Q: The target is a STAS/SEC14 domain-containing protein from Pontibacter, possibly just one domain of it: MSENAPDYIRIHVNREKHLMHSIWLRDVSSEQLRAGVLQFLQIIQQEDIWYWIVDARLLRSPSVTDQRWILKEVSPVLIASNLRKLARIGNSDVFTYMAYENIVEKTHEQFTVKTAFAQFTTYEAALNWINLID
The starting binder is an antibody Fv, VH and VL: VH: DVKLVESGGGLVKLGGSLKLSCAASGFEFEYNYMSWVRQTPEKRLELVATISPSGSLKYHPDTMKGRFTISRDNAKNTLYLQMSSLKSEDTALYYCARLGVPSSGKSTYWGQGTTLTVSS VL: DVVMTQTPLSLPVSLGDPASISCRSSQSVLYNGVITILHWYLQKPGQSPKLLIYKVSDRLSGVPDKFSGSGSGTDFTLKISRVEAEDQGVYFCSQGNFLKSTFGGGTKLEIK

Here is the predicted structure of the unmutated complex.
């Protein structure tokens, strides 16, 4: 699998709906996590993406180092994009849920945030939330 | 208006060191990946380095690795390139650039460049 | 690393004639089956590079429609329908994400 098409992620874009659906296909190393996330950010930056559903049900809790990386590197890119809603689909692990809630809280402390964030355990719930008309 | 203004170029002996600077204005510098790109005397463009918004993620091509270090100061809206162990093939015009094309459709940003000449 | 090969390196063209520039990548630049980040730049004499075409075929605002980009996979083309004096300069293709980019060797277009 080439560097441009990693075998641990899958990405679907519906350009008419401005929707990106990204899927982690297995648990990954920190290096793979960061590489995959950079692929998502490239698409968000280069396409007119308003809604992002990321299916992270197969990922384990991020390390403290990975949480810091996400806050520092990912948040500014998302804030500068056209992204309106980001839905994360996770498993029921409370520690993982709280790690991402803490990242969002710290993002609000450090940046002016326009993107709405929410976490779900199913694709249906995430999609229903994305489809709510503002 | 967007401006990127490079400075610090000049004539340097083989094996010497030099630090380039780029002053940025007219856009949210701190939210952007920033790059140094050089243009050789043969007019070829080569990426020299890229740095993430926070400065914690840096990329240098293998040919630059260990000799060149990109850095940034977001409080001063300034990008830097520390160069050492300079070789004759490092002679080039060095551009400060933002190479990403945001979804808003804005262009890439390039400065006017600063010239490095490496002499024996 | 992805190597970008441009042809021709030198392109003398009569005023008003069409021009065509080829860019070939050493591997597919279609990222995740979703996006091809292939750009075209023009560097006019004495100026820095300026973006003309992004994502293979999308013209930047203010770029005349005489410039068109096409291609897929590893083979890409920039066409100029009628060359004018202000089109002279060096054309570059590029590929890459916002962290890594590689450039073609350039094509010098000039009126003969």
């Amino acid at each position: 699998m080439s560097e441009n098409a990693p075998d641990y992620i899958r990405i679907h874009v519906n350009r008419e709906k401005h929707l990106m659906h990204s899927i982690w296909l297995r648990d990954v190393s920190s290096e793979q996590l960061r590489a995959g996330v950079l692929q998502f950010l490239q698409i968000i930056q280069q396409e007119d993406i308003w809604y992002w559903i990321v299916d992270a049900r197969l990922l384990r809790s991020p390390s403290v180092t990975d949480q810091r990386w996400i806050l520092k590197e990912v948040s500014p890119v998302l804030i500068a994009s056209n992204l309106r809603k980001l839905a994360r689909i996770g498993n029921s692990d409370v520690f993982t849920y709280m790690a991402y809630e803490n990242i969002v809280e710290k993002t609000h402390e450090q940046f002016t945030v326009k993107t709405a964030f929410a976490q779900f355990t199913t694709y249906e719930a995430a999609l229903n939330w994305i489809n709510l008309i503002d | 208006d967007v401006k990127l203004v490079e400075s610090g170029g000049g004539l340097v002996k083989l094996g010497g060191s030099l630090k380039l600077s780029c002053a940025a204005s007219g856009f949210e510098f701190e939210y952007n990946y920033m790059s140094w790109v050089r243009q050789t005397p043969e007019k070829r463009l080569e990426l020299v380095a890229t740095i993430s918004p926070s400065g914690s993620l840096k990329y240098h091509p293998d040919t630059m690795k260990g000799r060149f270090t990109i850095s940034r100061d977001n409080a001063k809206n300034t990008l830097y390139l520390q160069m050492s162990s300079l070789k004759s093939e490092d002679t080039a015009l060095y551009y400060c650039a933002r190479l990403g094309v945001p979804s808003s459709g804005k262009s890439t940003y390039w400065g006017q460049g600063t010239t490095l000449t490496v002499s024996s | 690393d992805v190597v970008m090969t441009q042809t021709p390196l030198s392109l003398p063209v009569s005023l008003g004639d069409p021009a065509s520039i080829s860019c070939r990548s050493s591997q597919s630049v279609l990222y995740n089956g979703v996006i091809t980040i292939l750009h075209w730049y023009l560097q006019k004499p004495g100026q820095s590079p300026k973006l003309l075409i992004y994502k293979v075929s999308d013209r930047l605002s203010g770029v005349p429609d005489k410039f068109s980009g096409s291609g897929s996979g590893t083979d890409f083309t920039l066409k100029i329908s009628r060359v004018e004096a202000e089109d002279q300069g060096v054309y570059f293709c590029s590929q890459g994400n916002f962290l890594k980019s590689t450039f073609g060797g350039g094509t010098k277009l000039e009126i003969k």
Where on the target does this antibody sit, and how is each change judged?

A: The modelled site is mostly helical. One target stretch runs from Leu38 to Gln46, and another from Trp69 to Ala80. Beside them lie strand residues Ile9, Ile11 and Val13, and loop residues such as Glu3, Asn4, Arg15 and Glu47. VH covers Lys72, Glu73 and Pro76, VL covers Asn4 and the strands, and both chains reach the Gln45 to Glu47 end of the first helix. The structures and the binding outcomes alike are computed, read from predicted complexes and how their interfaces score, not measured. Residues are numbered sequentially along each chain.

Q: Round one is Gly96Glu in VL, in CDR-L3. Would you please tell me where that variant stands relative to the parent sequence in terms of binding the target?

A: Far behind the parent sequence, by prediction, so the parent stays as it is. VL Gly96 has no side chain and only grazes the target's Gln42. With glutamate there, the model settles on no reliable placement, so there are no new contacts to read. A likely reason is size: a long side chain appears where there was none.

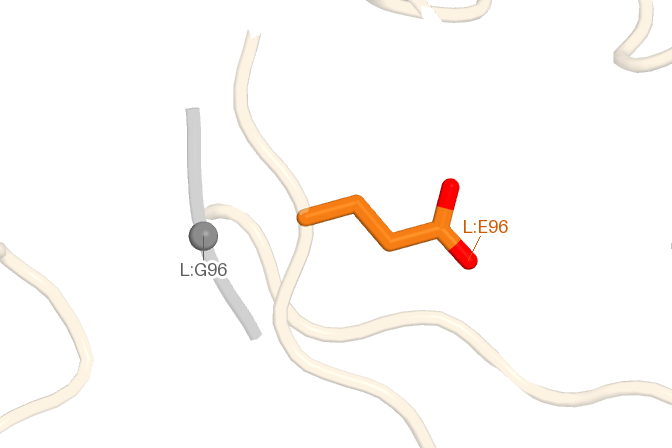
Close-up of VL Gly96Glu, with the old side chain gray and the new one orange; no target residue, which would be blue, is close enough to be drawn. These views use one predicted model apiece and draw its polar contacts as dashes; the description keeps to bonds found in a majority of the models.

Q: Next is VL Val34Trp, in CDR-L1. Would ordering it give me a better binder than I have now?

A: No, a much worse binder is predicted, and the parent sequence is kept. VL Val34 nestles against the target's Ile11, Val13 and Ile43, while its backbone hydrogen-bonds to Arg15. The tryptophan version has no trustworthy pose. Valine is small and greasy, which suits those three neighbors; tryptophan is greasy too, so its much greater bulk is the likelier problem.

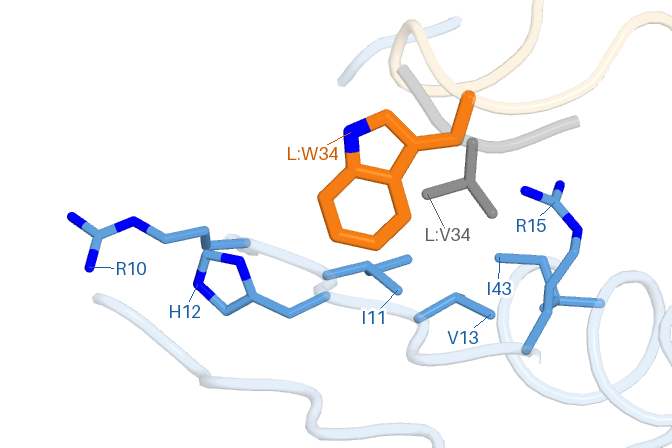
Close-up of VL Val34Trp with target residues Arg10, Ile11, His12, Val13, Arg15 and Ile43.

Q: Now VH Leu57Arg, in CDR-H2. Should I expect it to boost binding?

A: No, expect a steep decline, according to the prediction; the parent sequence is unchanged. VH Leu57 lies against the target's Leu38, one greasy side chain on another. With arginine, the interface is no longer placed with confidence. A charged side chain is probably a poor partner for Leu38.

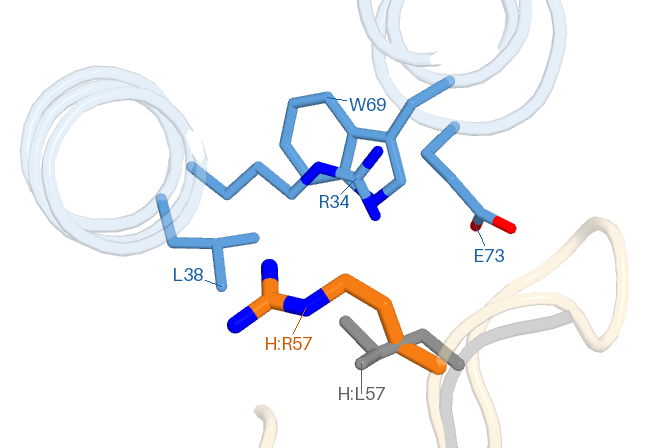
Close-up of VH Leu57Arg, laid onto the earlier design's pose, with target residues Arg34, Leu38, Trp69 and Glu73.

Q: What's the verdict on VL Ile35Asp, another swap in CDR-L1?

A: Unfavourable, with far weaker binding predicted, so it is not carried forward. VL Ile35 rests on the target's Gln46 and Glu47. The aspartate variant gives no dependable pose, so its contacts can't be compared. The plainest inference is charge: aspartate would bring a negative group towards Glu47, which is already negative.

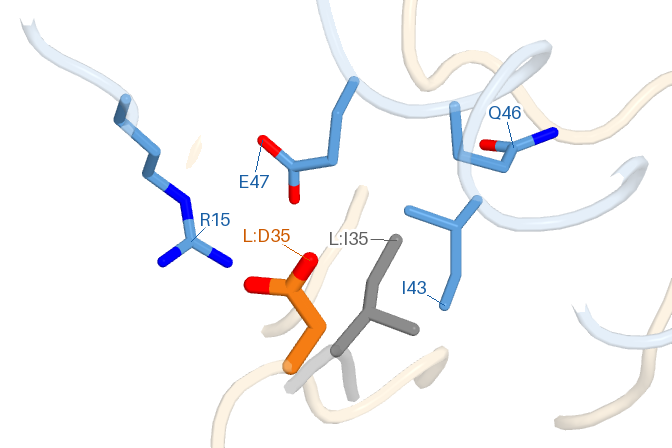
Close-up of VL Ile35Asp, laid onto the earlier design's pose, with target residues Arg15, Ile43, Gln46 and Glu47.

Q: Take VL Phe98Ile, in CDR-L3. Where does that variant stand against the parent sequence for binding?

A: Far ahead, by prediction, and it becomes the new parent sequence. VL Phe98 lies against the target's Leu38, Leu41 and Gln42. Ile98 stays on Leu41 and Gln42, reaches Gln45, and gains a backbone hydrogen bond to Gln42, though it gives up Leu38 in this model. Nearby, VL Ile37 picks up Gln46 while VL Asn97 loses Gln42. Perhaps the smaller, still greasy isoleucine simply fits this helix better than an aromatic ring.

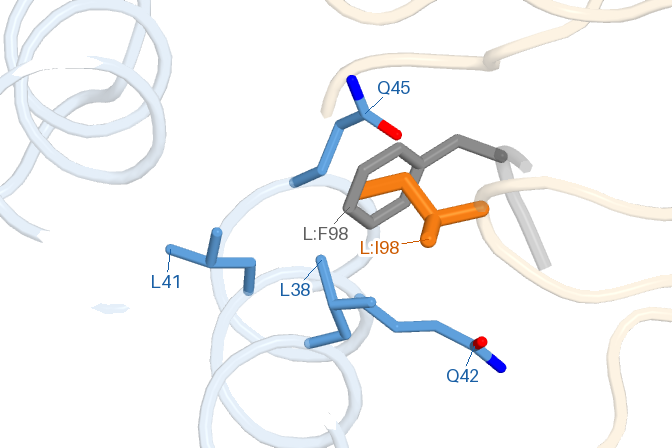
Close-up of VL Phe98Ile with target residues Leu38, Leu41, Gln42 and Gln45.

Q: With Ile98 in place, round six is VH Ser54Gly, in CDR-H2. Would that be a better binder than the one I have?

A: No, a worse binder is predicted, so Ser54 stays. The serine touches the target's Lys72 and hydrogen-bonds to Glu73. Gly54 makes backbone hydrogen bonds to both residues, and VH Gly55 and Ser56 add backbone bonds to Glu73. Even so, VL Ile98 loses its contacts with Gln42 and Gln45. More hydrogen bonds don't bring a better prediction here; one possible reason is that glycine has no side chain to rest on Lys72.

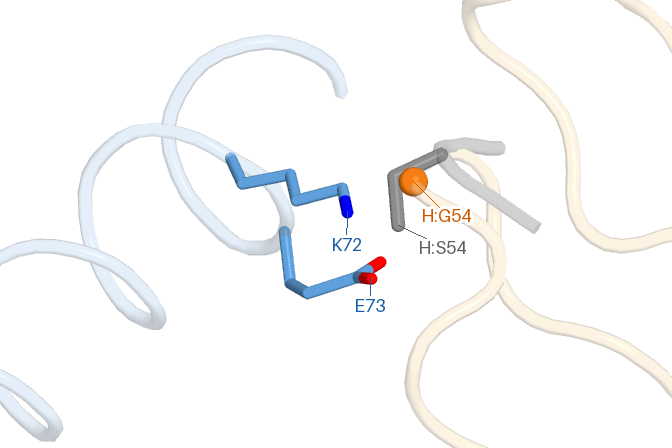
Close-up of VH Ser54Gly with target residues Lys72 and Glu73.

Q: And VH Ser54Ala at the same position? Should I expect a boost?

A: No, expect about the same predicted binding; the parent sequence keeps its serine. Ala54 lies against the target's Lys72 and Glu73, with a backbone hydrogen bond to Glu73. As with glycine, VH Gly55 and Ser56 gain backbone bonds to Glu73, but VL Ile98 loses only Gln42. Taken with the glycine result, this suggests that a small side chain matters here more than serine's hydroxyl.

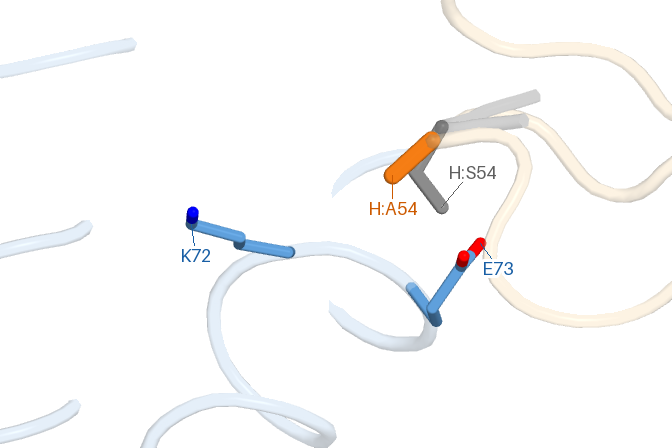
Close-up of VH Ser54Ala with target residues Lys72 and Glu73.

Q: What's the verdict on VL Gln27Trp, near the start of CDR-L1?

A: Unfavourable: predicted binding is far weaker, and the parent sequence stands. VL Gln27 has no steady contact with the target. Trp27 finds some, lying against Met1 and Ser2, yet others disappear: VH Leu57 leaves Leu38, VH Ser103 leaves Asp48, and VL Val34 leaves Ile43. The large ring may gain its edge contact at the expense of better ones, though the contacts alone don't account for so large a drop.

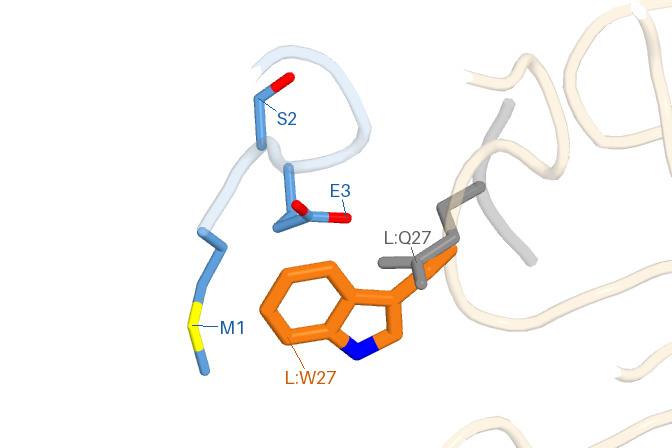
Close-up of VL Gln27Trp with target residues Met1, Ser2 and Glu3.

Q: Round nine pairs two swaps in CDR-H3, VH Gly100Ile + Pro102Arg. How does the pair compare with the parent sequence?

A: Ahead of it, by prediction, so both swaps are carried forward. VH Gly100 and Pro102 only brush the target's Gln46 and Gln45. Ile100 lies against both glutamines, and Arg102 contacts Gln45 and hydrogen-bonds to it. Elsewhere, VH Ser56 trades its bond to Glu73 for one to Lys72, VL Asn97 gains a bond to Glu3, and VL Ile98 gives up Gln45. Larger side chains probably fill space that glycine and proline leave open, but the pair can't show which swap matters more.

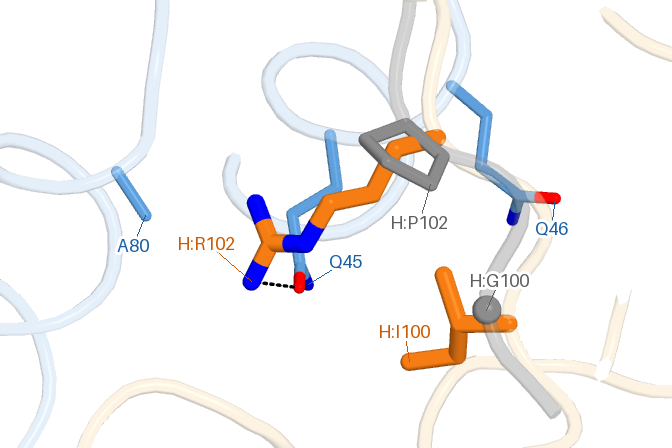
Close-up of VH Gly100Ile + Pro102Arg with target residues Gln45, Gln46 and Ala80.

Q: On that new parent, consider VH Ser54Gly + VL Gly96Asn. Would ordering the pair give me a better binder?

A: No, a far worse one is predicted, and neither swap is kept. Gly54 has only a backbone hydrogen bond to the target's Glu73, while Asn96 gains one to Gln42. Lost are VH Pro53 against Pro76, VH Ser56's bond to Lys72 and VL Asn97's bond to Glu3. Ser54Gly alone was predicted to do less harm, which hints that Asn96 adds to it, perhaps because this spot favors glycine's small size. That comparison used an earlier parent, so the split remains uncertain.

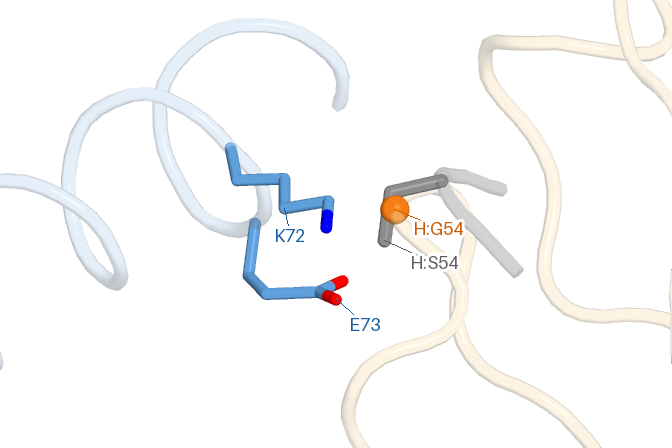
Close-up of VH Ser54Gly from this pair, with target residues Lys72 and Glu73.

Q: Should I expect VH Ser54Tyr + Ser56Asp, both in CDR-H2, to boost binding?

A: No, expect a decline in the predictions; the parent sequence keeps both serines. Tyr54 spreads over the target's Lys72 and Pro76 and has a backbone hydrogen bond to Glu73. Asp56 forms a salt bridge with Arg68, but it also sits close to Glu73, which carries the same charge. VH Pro53 loses Pro76, and VL Asn97 loses Glu3. Repulsion from Glu73 may cancel the gain at Arg68, though with two swaps the blame can't be assigned.

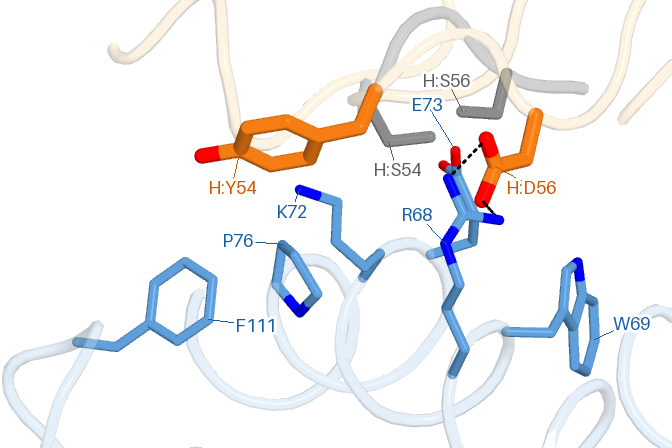
Close-up of VH Ser54Tyr + Ser56Asp with target residues Arg68, Trp69, Lys72, Glu73, Pro76 and Phe111.

Q: What's the verdict on VH Ser56Phe, made alone?

A: Unfavourable, with weaker binding predicted, so Ser56 remains. In the parent sequence it hydrogen-bonds to the target's Lys72. Phe56 lies against Lys72 instead, and VL Asn97 again loses its bond to Glu3. A greasy ring can't replace serine's hydrogen bond, which may be why it does worse beside charged residues.

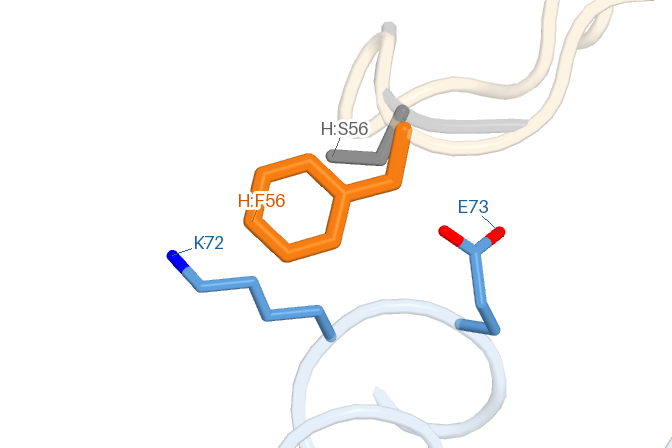
Close-up of VH Ser56Phe with target residues Lys72 and Glu73.

Q: Then VL Lys100Ser, in CDR-L3. Where does it stand relative to the parent sequence?

A: About level, by prediction, and the parent sequence keeps its lysine. VL Lys100 forms a salt bridge with the target's Glu3. Ser100 has no steady contact, and VL Asn97 loses its bond to Glu3 as well. Opposite charges make a sensible pair, but this one seems to add little to the predicted binding.

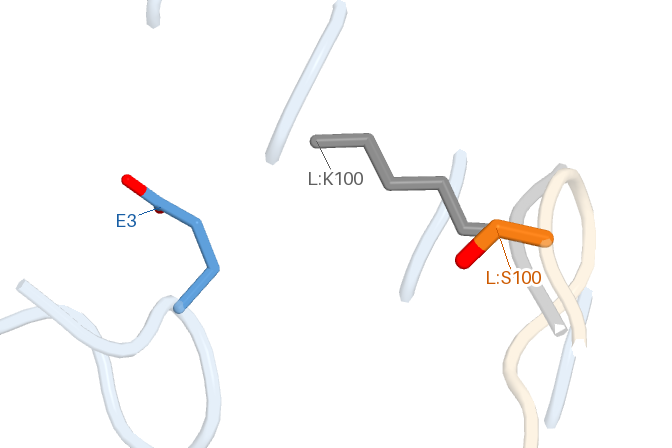
Close-up of VL Lys100Ser with target residue Glu3.

Q: Next, VH Leu57Phe + VL Tyr31Arg, one swap in each chain. Is that a better binder than I have now?

A: No, a worse binder is predicted, and neither swap is adopted. VH Phe57 gives up the target's Leu38 and comes only marginally near Glu73. VL Tyr31 rests on Asn4; Arg31 does too, and adds a hydrogen bond to it. VH Ser56 loses Lys72, and VL Asn97 loses Glu3. The lost contact with Leu38 is a plausible cause, as phenylalanine is larger than leucine, but the pair doesn't isolate it.

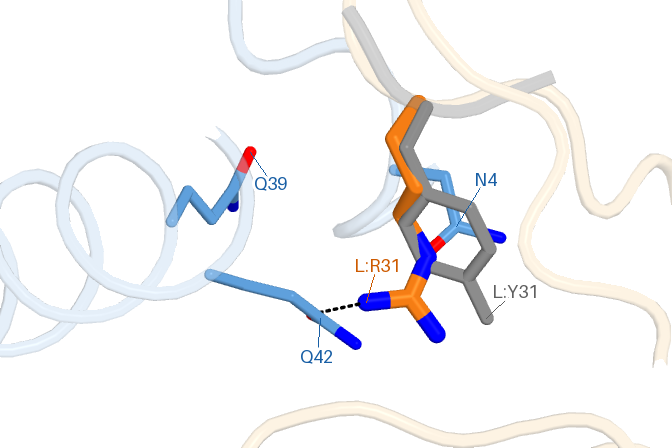
Close-up of VL Tyr31Arg from this pair, with target residues Asn4, Gln39 and Gln42.

Q: Last, VH Arg102Tyr revisits CDR-H3. Should I expect a boost?

A: No, expect essentially no change in predicted binding; Arg102 stays. The arginine contacts and hydrogen-bonds to the target's Gln45. Tyr102 lies against Gln45 and Ala80 without that bond, while VH Ile100 loses Gln45, VH Ser56 loses Lys72 and VL Asn97 loses Glu3. Both side chains are large enough to cover Gln45, which may be why they come out alike.

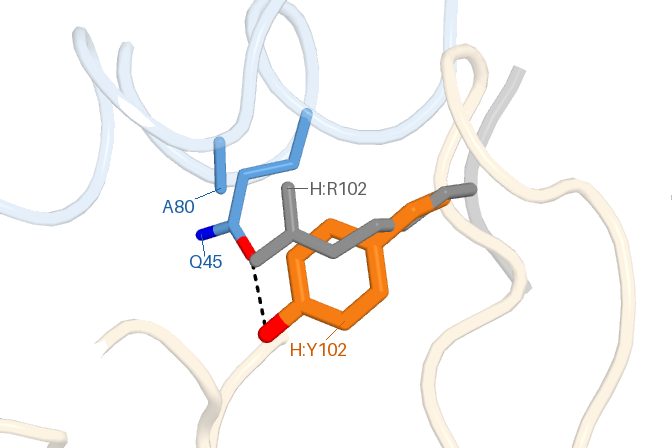
Close-up of VH Arg102Tyr with target residues Gln45 and Ala80.

Q: Which sequence is best overall?

A: The parent sequence from round nine, which carries VL Phe98Ile and VH Gly100Ile + Pro102Arg. It is predicted to bind far better than the starting antibody, and its modelled interface is confident. Whether it really binds is unknown. The full sequence, VH and VL: VH: DVKLVESGGGLVKLGGSLKLSCAASGFEFEYNYMSWVRQTPEKRLELVATISPSGSLKYHPDTMKGRFTISRDNAKNTLYLQMSSLKSEDTALYYCARLIVRSSGKSTYWGQGTTLTVSS VL: DVVMTQTPLSLPVSLGDPASISCRSSQSVLYNGVITILHWYLQKPGQSPKLLIYKVSDRLSGVPDKFSGSGSGTDFTLKISRVEAEDQGVYFCSQGNILKSTFGGGTKLEIK

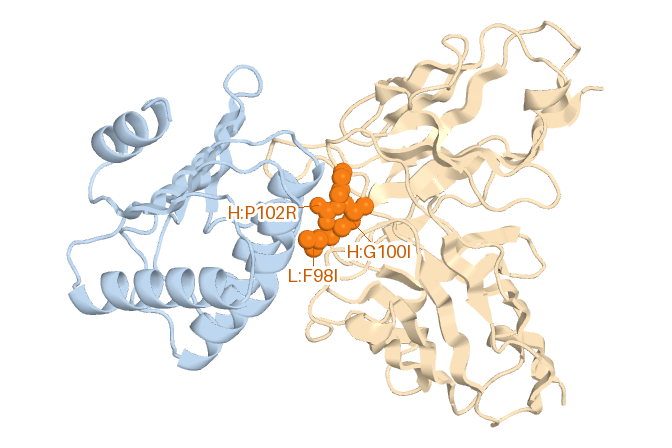
The whole final complex, target pale blue and binder pale orange, with the side chains that differ from the start shown as orange spheres.

Q: So what does this target want from a binder?

A: Along the target's first helix, the predictions favor greasy side chains of the right size. At VL 98, isoleucine is preferred to phenylalanine over Leu41 and Gln42. At VH 57, leucine suits Leu38; arginine fares far worse, and phenylalanine is doubtful, having been tried only alongside another swap. VL Val34 fills a small greasy spot by Ile11, Val13 and Ile43 where tryptophan looks too big, and VL Ile35 should not become an acid beside Glu47.

In CDR-H3, the predictions favor isoleucine at VH 100 together with a large side chain at VH 102, over Gln45 and Gln46. Arginine and tyrosine look interchangeable at 102, but the separate value of each position is unresolved.

Near Lys72 and Glu73, small is safest. VH 54 accepts serine or alanine, while glycine is predicted to be worse. VH 56 favors serine over phenylalanine; aspartate there is suspect, though it was tried only with Tyr54.

VL 96 is best left as glycine: glutamate fares far worse, and asparagine did too, though in a pair. VL 100 is tolerant, with lysine and serine about equal. Avoid a bulky ring at VL 27, where new contacts with the target's first residues come with a much poorer prediction. More contacts, on these predictions, don't by themselves mean a better binder.